The target is a DUF1890 domain-containing protein from Methanomicrobiales, possibly just one domain of it. Its site is a largely nonpolar helical surface bordered by loops bearing prolines and charged side chains.

Target sequence: MPDSQPETRYKTNEKNDPMPGSAEPKSATLLLGCPEVPVQMAIALYMAHRLQKQGTEVLATGNPSVLNLLKVSDPEKRYLPQMIVLERCIGEVVEKKGICDLCEVFAHNDASIQYAGTMRYLLPGTRLVLVVFGRAPEVLAETITFPCEKIVEKAVHNPMQLKMKINGVFGWAASRT

Starting minibinder, 74 residues: SDDEEEELPLIKGLSTRIGEVDDSISVDQIRETIKNIVALFLPDVKLENIKVTVKESRDEDGNRIVDIEVRIEN

Structure prediction before any mutation:
């Protein structure tokens, strides 16, 4: 029997109120693509910071090169999330040990879309959000064939428009000043 | 001004040394990433006024060392 009042919570709530009994995500995985596009790492640290500040456990995953860049990008470790190499992360998800409430995939090329499709398959109950960015994100977004939320914004060297769009999706107020 | 001082010291004037930096990471990647981080966390600062200097060297064991300095110009 459906426990049904679904039509009012996420489709019609114009006030951006959180749903009763629906808390902020308790856990989030940030899947990082290769670090070709300069804004990715800064946006990733920003999202990790906002999520951790609200109490979400954040895990960043990607190949060793991108994770090493993430570490040196925050040398005082003020915003740095926990990290796991992508192969190990996928292994834990396959063994049903890495289930998370939110999976955020940074996508600027076809490989990132393929990883996102893999995560959709492995995490069917997880909220999957793709941040599609880079030089031509609209073209890339047209290749997505699986259900997910999409944040699409051209961003290569200037992260500010992508930040504003992300803030809108997650209900994050602009920082002071 | 207390709130402003609290935020600014976290990012403004960063001068740090990182040891054992992986060779696959370019100086340009570090520089642009840190510049973007500062811009995201200090939105009243123009991106063009954020100057990041990154210098690399090797220690006696051959480990890659990276020195980072952030300066904000007005």
């Amino acid at each position: 029997m459906p426990d049904s009042q679904p039509e009012t919570r996420y489709k019609t709530n114009e006030k951006n109120d959180p749903m009763p009994g629906s808390a902020e995500p308790k856990s989030a995985t940030l899947l990082l693509g290769c670090p070709e596009v300069p804004v990715q790492m800064a946006i990733a640290l920003y999202m990790a910071h906002r999520l951790q500040k609200q109490g979400t456990e954040v895990l960043a995953t990607g190949n060793p090169s991108v994770l090493n860049l993430l570490k040196v990008s925050d040398p005082e470790k003020r915003y740095l999330p926990q990290m796991i190499v992508l192969e190990r992360c996928i292994g834990e998800v396959v063994e049903k040990k890495g289930i998370c409430d939110l999976c955020e995939v940074f996508a600027h090329n076809d490989a990132s879309i393929q990883y996102a499709g893999t995560m959709r398959y492995l995490l069917p109950g997880t909220r999957l959000v793709l941040v599609v960015f880079g030089r031509a994100p609209e073209v890339l977004a047209e290749t997505i064939t699986f259900p997910c939320e999409k944040i699409v914004e051209k961003a290569v060297h200037n992260p500010m428009q992508l930040k504003m769009k992300i803030n809108g999706v997650f209900g994050w107020a602009a920082s002071r000043t | 001004s207390d709130d402003e001082e609290e935020e600014l010291p976290l990012i403004k004037g960063l001068s740090t040394r990182i040891g054992e930096v992986d060779d696959s990471i370019s100086v340009d990647q570090i520089r642009e990433t840190i510049k973007n981080i500062v811009a995201l966390f200090l939105p009243d600062v123009k991106l063009e006024n954020i100057k990041v200097t990154v210098k690399e060297s090797r220690d006696e064991d051959g480990n890659r060392i990276v020195d980072i300095e952030v300066r904000i110009e007005n």

All structures and binding effects here are computed, not measured. Each design applies one or more swaps to the reference, the best binder so far. Target residues are always labelled as such; all others are the binder's.

## Design 1: Q29W

Before Q29W goes on the order sheet, does it hurt binding?

Prediction: Yes, binding suffers.

In helix 2, Q29 only grazes target P35 and L69. Tryptophan rests against target M41 and L69 and hydrogen-bonds to the backbone of target P35. However, S24 loses its hydrogen bond to target S65, and I34 leaves target S73. The bulky ring may gain its contacts at its neighbours' expense. The starting binder remains the reference.

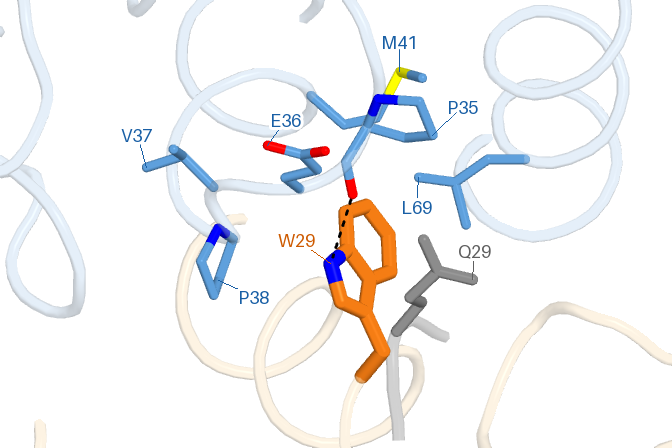
Q29W beside target P35, M41 and L69, with the old side chain gray, the new one orange and target residues blue. Here and below, any dashes link polar atoms that lie close in one sampled model; the text follows the consensus of the predictions, so the two can differ.

## Design 2: L40K

What is the binding verdict on L40K?

Prediction: Unfavorable, with much weaker binding.

L40, in helix 2, nestles among target A42, I43, Y46, P159 and K163. With lysine, the binder cannot be placed reliably, so its new contacts are unknown. Burying a charge in this mostly nonpolar pocket is the likely cost. The swap is dropped.

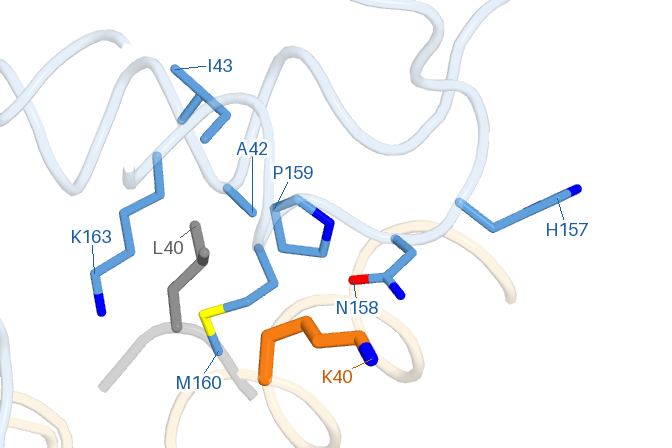
L40K with target A42, I43, P159 and K163.

## Design 3: D3V, D22V, I25A

Does the D3V, D22V, I25A variant retain, exceed or fall short of the reference's binding?

Prediction: It falls short.

In helix 1, D3V removes a salt bridge to target R176. In the loop before helix 2, D22V trades contact with target N68 for target V72. I25 lies against target N68 and L69, whereas alanine scarcely reaches the latter. The binder shifts, and I18 loses target P75. Weaker loop packing is plausible, but no single swap can be blamed. None is kept.

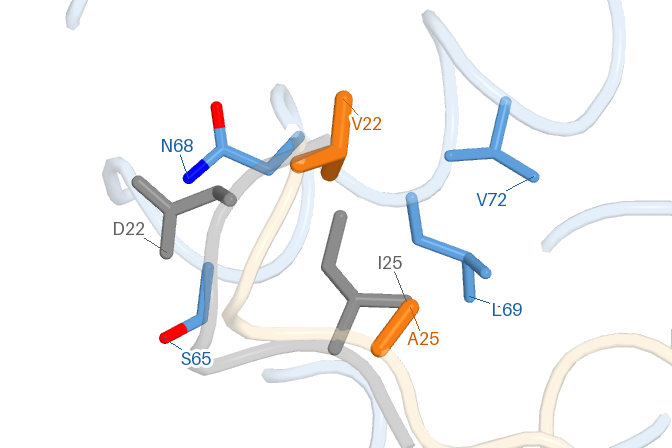
I25A and D22V near target S65, N68, L69 and V72.

## Design 4: I37N, P43I

Do I37N and P43I make this a better binder?

Prediction: No, a far worse one.

I37, in helix 2, sits against target A42, L45 and S73. Asparagine keeps target A42 and hydrogen-bonds to the backbone of target S73, but loses target L45. At loop position 43, isoleucine replaces proline's glancing contacts with packing against target S175 and R176. A polar amide in greasy surroundings is the likelier problem, though the swaps are not separated. Both are discarded.

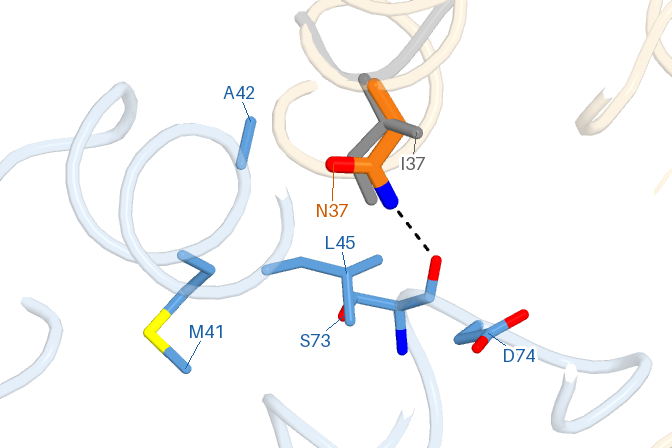
I37N with target M41, A42, L45 and S73.

## Design 5: I37V

Should I37V be considered a downgrade from the reference?

Prediction: No, an upgrade.

Valine is one carbon smaller but still meets target A42, L45 and S73. Elsewhere, L14 gains target P75, D22 gains target S65, and T33 gains target S73. A smaller side chain that stays nonpolar may let the binder settle more snugly. I37V joins the reference.

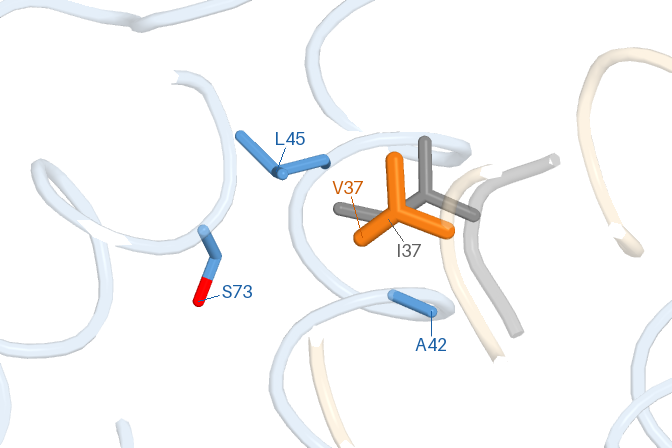
I37V beside target A42, L45 and S73.

## Design 6: G13A, I18V, Q29L

Do G13A, I18V and Q29L give better affinity than the reference has?

Prediction: Yes, better affinity.

Where Q29 only brushes target P35, leucine lies across target P35, E36, P38 and L69. G13A makes no lasting contact here, though alanine generally steadies a helix. In strand 1, I18V keeps target V72 and gives up target P75. Among other adjustments, N36 gains a hydrogen bond to target H157 as E32 loses one. Leucine's fit against the proline-rich loop may help, but the credit belongs to the group. All three carry forward.

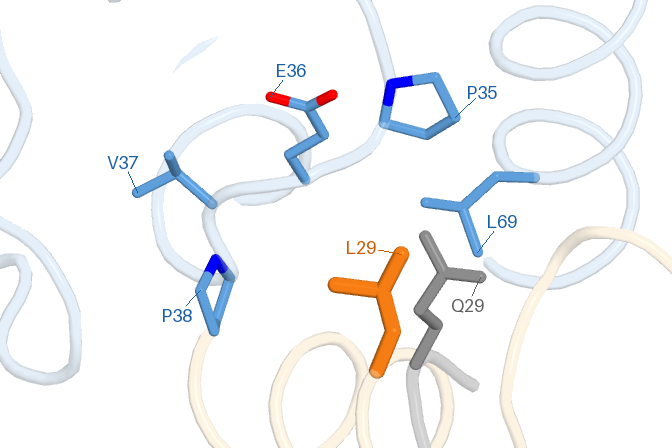
Q29L with target P35, E36, P38 and L69.

## Design 7: D3W, L29K

Before ordering D3W with L29K, should we expect binding to suffer?

Prediction: No, the pair is essentially neutral.

D3 is by now only just touching target R176, and tryptophan finds no stable partner. K29 loses leucine's packing with target P35 and L69, but keeps target E36 and P38 and hydrogen-bonds to the backbone of target E36. Lysine's long carbon chain may partly stand in for leucine. The reference is unchanged.

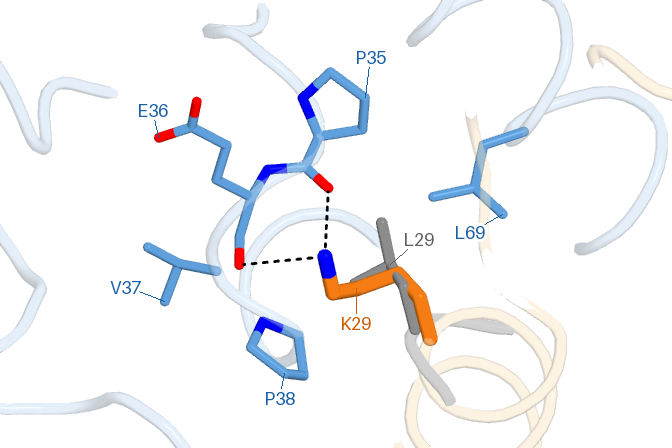
L29K near target P35, E36, P38 and L69.

## Design 8: D3F, L40V

What is the verdict on D3F together with L40V?

Prediction: Favorable, with stronger binding.

V40 gives up leucine's contacts with target I43 and M160 while holding target A42, Y46, P159 and K163, and gains a backbone hydrogen bond to that lysine. F3 loses aspartate's faint touch on target R176 and adds nothing steady. This suggests that compact valine suits the pocket, although a contribution from F3 cannot be excluded. Both enter the reference.

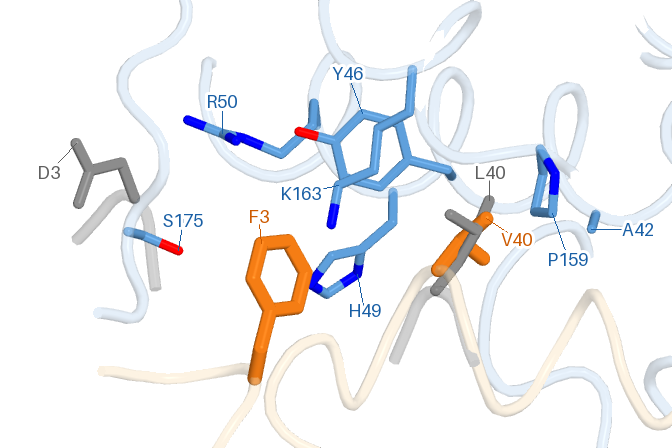
L40V and D3F, shown with target A42, Y46, P159 and K163.

## Design 9: D2S, D28E, N49D

With D2S, D28E and N49D, does binding match, exceed or trail the reference's?

Prediction: It roughly matches.

These positions lie in helix 1, helix 2 and a loop, respectively. None holds a contact with the target before or after, which probably explains the result. The swaps are not kept.

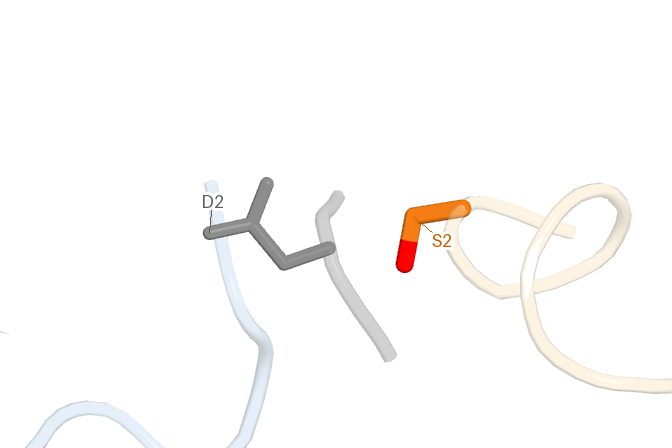
D2S, with the old binder overlaid on the new pose and no target residue near enough to draw.

## Design 10: P9D

Does P9D make this a better binder?

Prediction: No, it is about the same.

In helix 1, P9 makes a backbone hydrogen bond to target R78. Aspartate only skims that arginine, forming no salt bridge despite its opposite charge. The hydrogen bond appears dispensable. P9 stays.

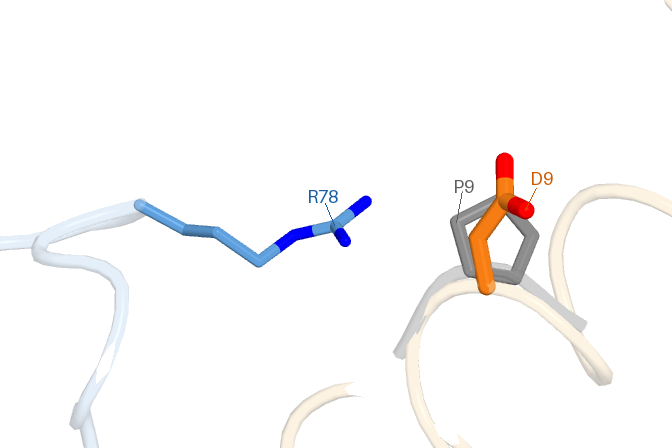
P9D beside target R78.

## Design 11: D44N

Is D44N a step down from the reference?

Prediction: No, essentially a lateral move.

Loop residue D44 forms a salt bridge with target R176, which neutral asparagine loses. Meanwhile, E5 gains a salt bridge with target R78 and a hydrogen bond to target Y79. These changes may cancel, or each may be worth little. D44 is retained.

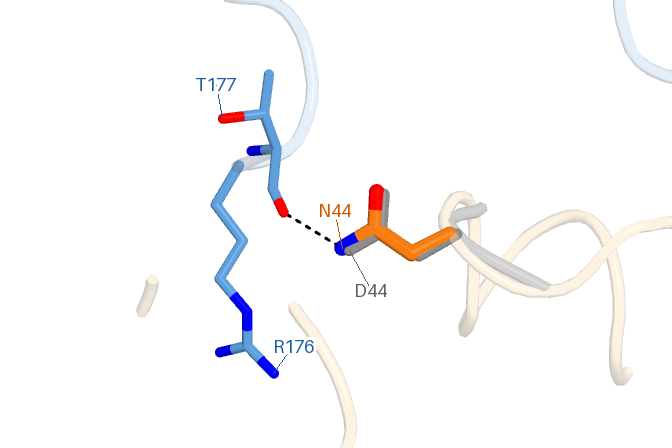
D44N with target R176 and T177.

## Design 12: I68M

Does I68M improve on the reference's affinity?

Prediction: No, affinity is about equal.

From strand 3, I68 hardly reaches target V72. The longer methionine rests against it, and L14 picks up target P75. The added contacts bring no evident benefit, for reasons they do not reveal. The reference stands.

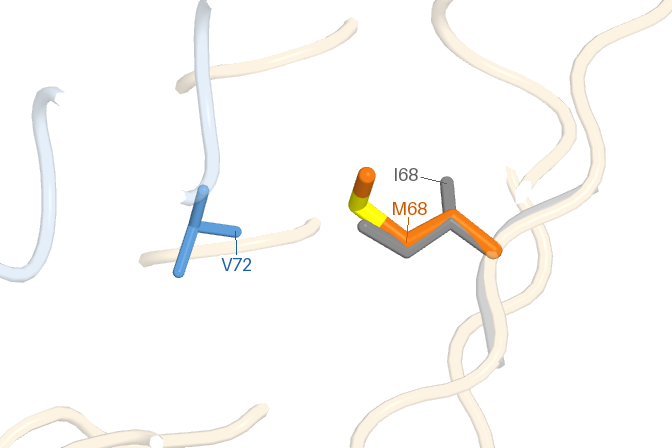
I68M beside target V72.

## Design 13: L29K, F41Q

Before L29K and F41Q are ordered together, do they hurt binding?

Prediction: Yes, binding weakens.

F41, in helix 2, fits among target L45, Y46, H49 and Y79, while glutamine merely grazes target Y79. K29 exchanges much of leucine's packing for a salt bridge with target E36 and a hydrogen bond to the backbone of target P35. Since L29K is tolerated in design 7, losing the aromatic ring is the more probable cause. Neither swap is kept.

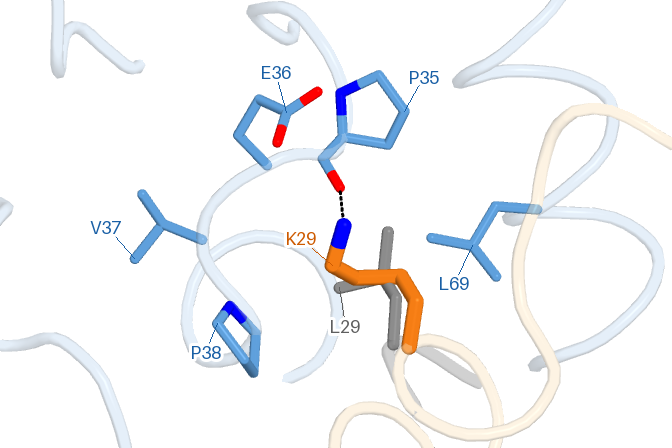
L29K with target P35, E36, P38 and L69.

## Design 14: I25L, V40I

What is the binding verdict on I25L plus V40I?

Prediction: Indifferent, with no real change.

L25 keeps isoleucine's contacts with target N68 and L69 and adds target P35. I40 keeps valine's contacts and adds target I43. Both swaps preserve branched, nonpolar chemistry, which may matter more here than extra reach. The reference keeps I25 and V40.

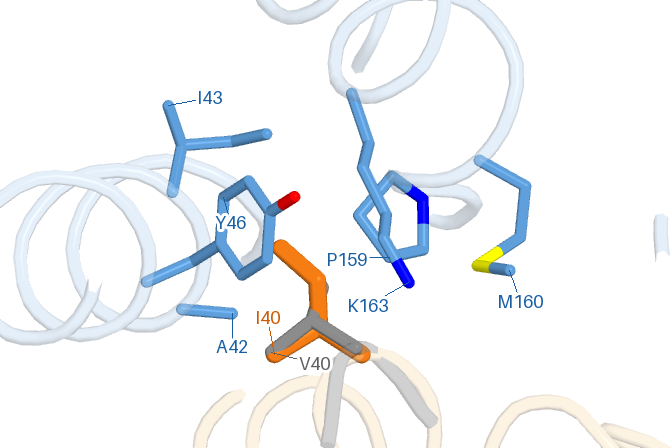
V40I among target A42, I43, Y46, P159 and K163.

## Design 15: N36M, P43E

Does the N36M, P43E variant retain, exceed or fall short of the reference's binding?

Prediction: It retains it.

N36, in helix 2, touches target V39 and P159 and hydrogen-bonds to the backbone of target H157. Methionine replaces that bond with packing against target P38 and H157. Where P43 makes only slight contact, glutamate forms a salt bridge with target K163 and a hydrogen bond to target S175. Competition from water may limit their value. Neither swap carries forward.

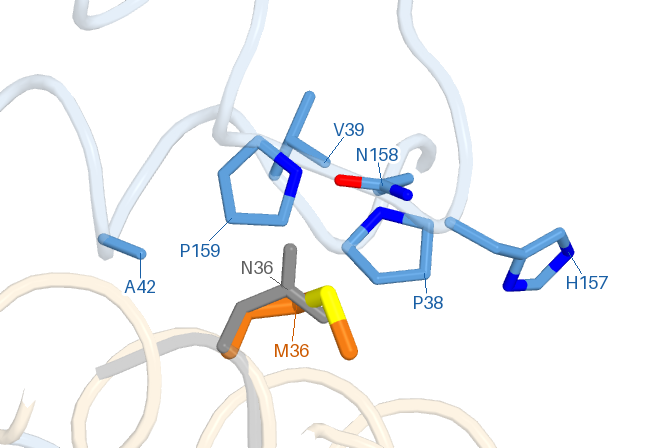
N36M with target P38, V39, H157 and P159.

## Design 16: N36M, D44Y

Does pairing N36M with D44Y make a better binder?

Prediction: No, it is essentially no different.

M36 again trades a hydrogen bond for broader packing. Y44 loses aspartate's salt bridge and only brushes target R176. Together with designs 11 and 15, this suggests that the trade is roughly even and the salt bridge optional. The reference holds.

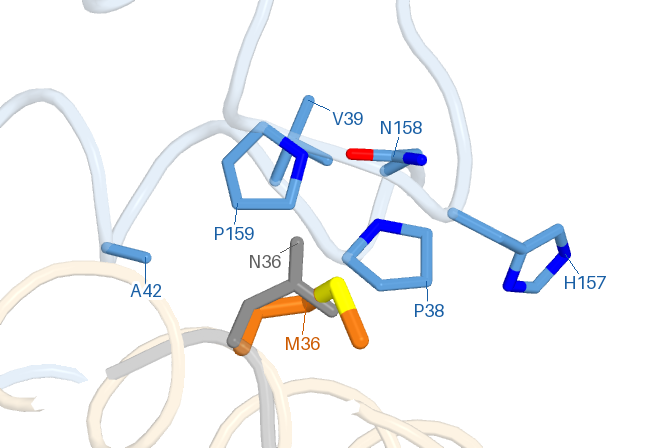
N36M near target P38, V39, H157 and P159.

## Design 17: P9Y, D22E

Should P9Y with D22E count as a downgrade?

Prediction: No, it is a sideways move.

Y9 replaces proline's backbone hydrogen bond to target R78 with packing against target E76 and R78, and E6 gains a hydrogen bond to target Y79. E22 reproduces aspartate's packing and hydrogen bonds with target S65 and N68, so either acid seems to serve. Neither swap is adopted.

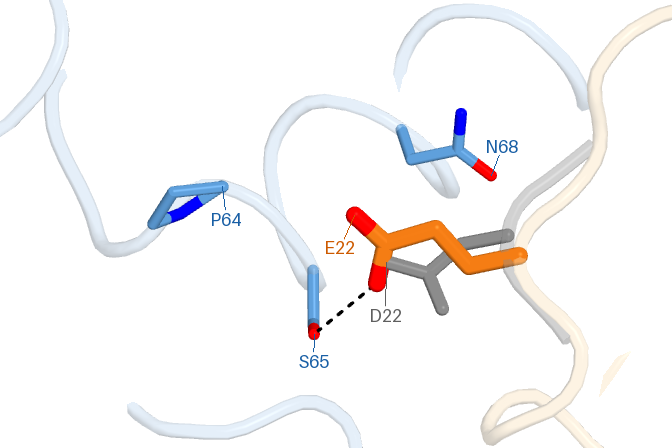
D22E beside target P64, S65 and N68.

## What the predictions favor

The best binder overall is design 8, which carries D3F, G13A, I18V, Q29L, I37V and L40V. It is predicted to bind far better than the start, with a confidently modelled interface.

Final sequence: SDFEEEELPLIKALSTRVGEVDDSISVDLIRETIKNVVAVFLPDVKLENIKVTVKESRDEDGNRIVDIEVRIEN

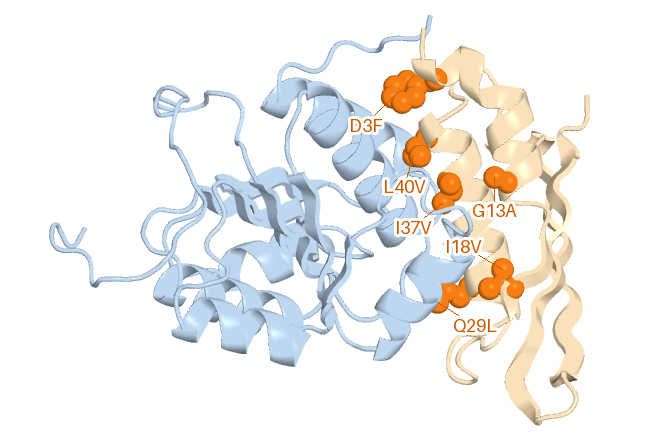
The final complex, with the target pale blue, the binder pale orange and side chains that differ from the start as orange spheres.

The predictions favor an interface carried by the nonpolar face of helix 2. Position 37 does best with compact valine against target A42 and L45, the only improvement traced to a single swap. Position 40 suits a branched, nonpolar residue such as valine or isoleucine beside target Y46 and P159. Position 41 appears to want its aromatic ring among target Y46, H49 and Y79. Position 29 accommodates leucine, and apparently lysine, along target P35 to P38.

In support, the favored designs keep an acid at 22 near target S65 and N68, and isoleucine or leucine at 25 against target L69. Positions 9, 36, 44 and 68 tolerate the swaps tried without predicted gain.

The predictions argue against tryptophan at 29 and lysine at 40. Less directly, they discourage polar amides at 37 and 41, and shrinking 25 while removing the acid at 22.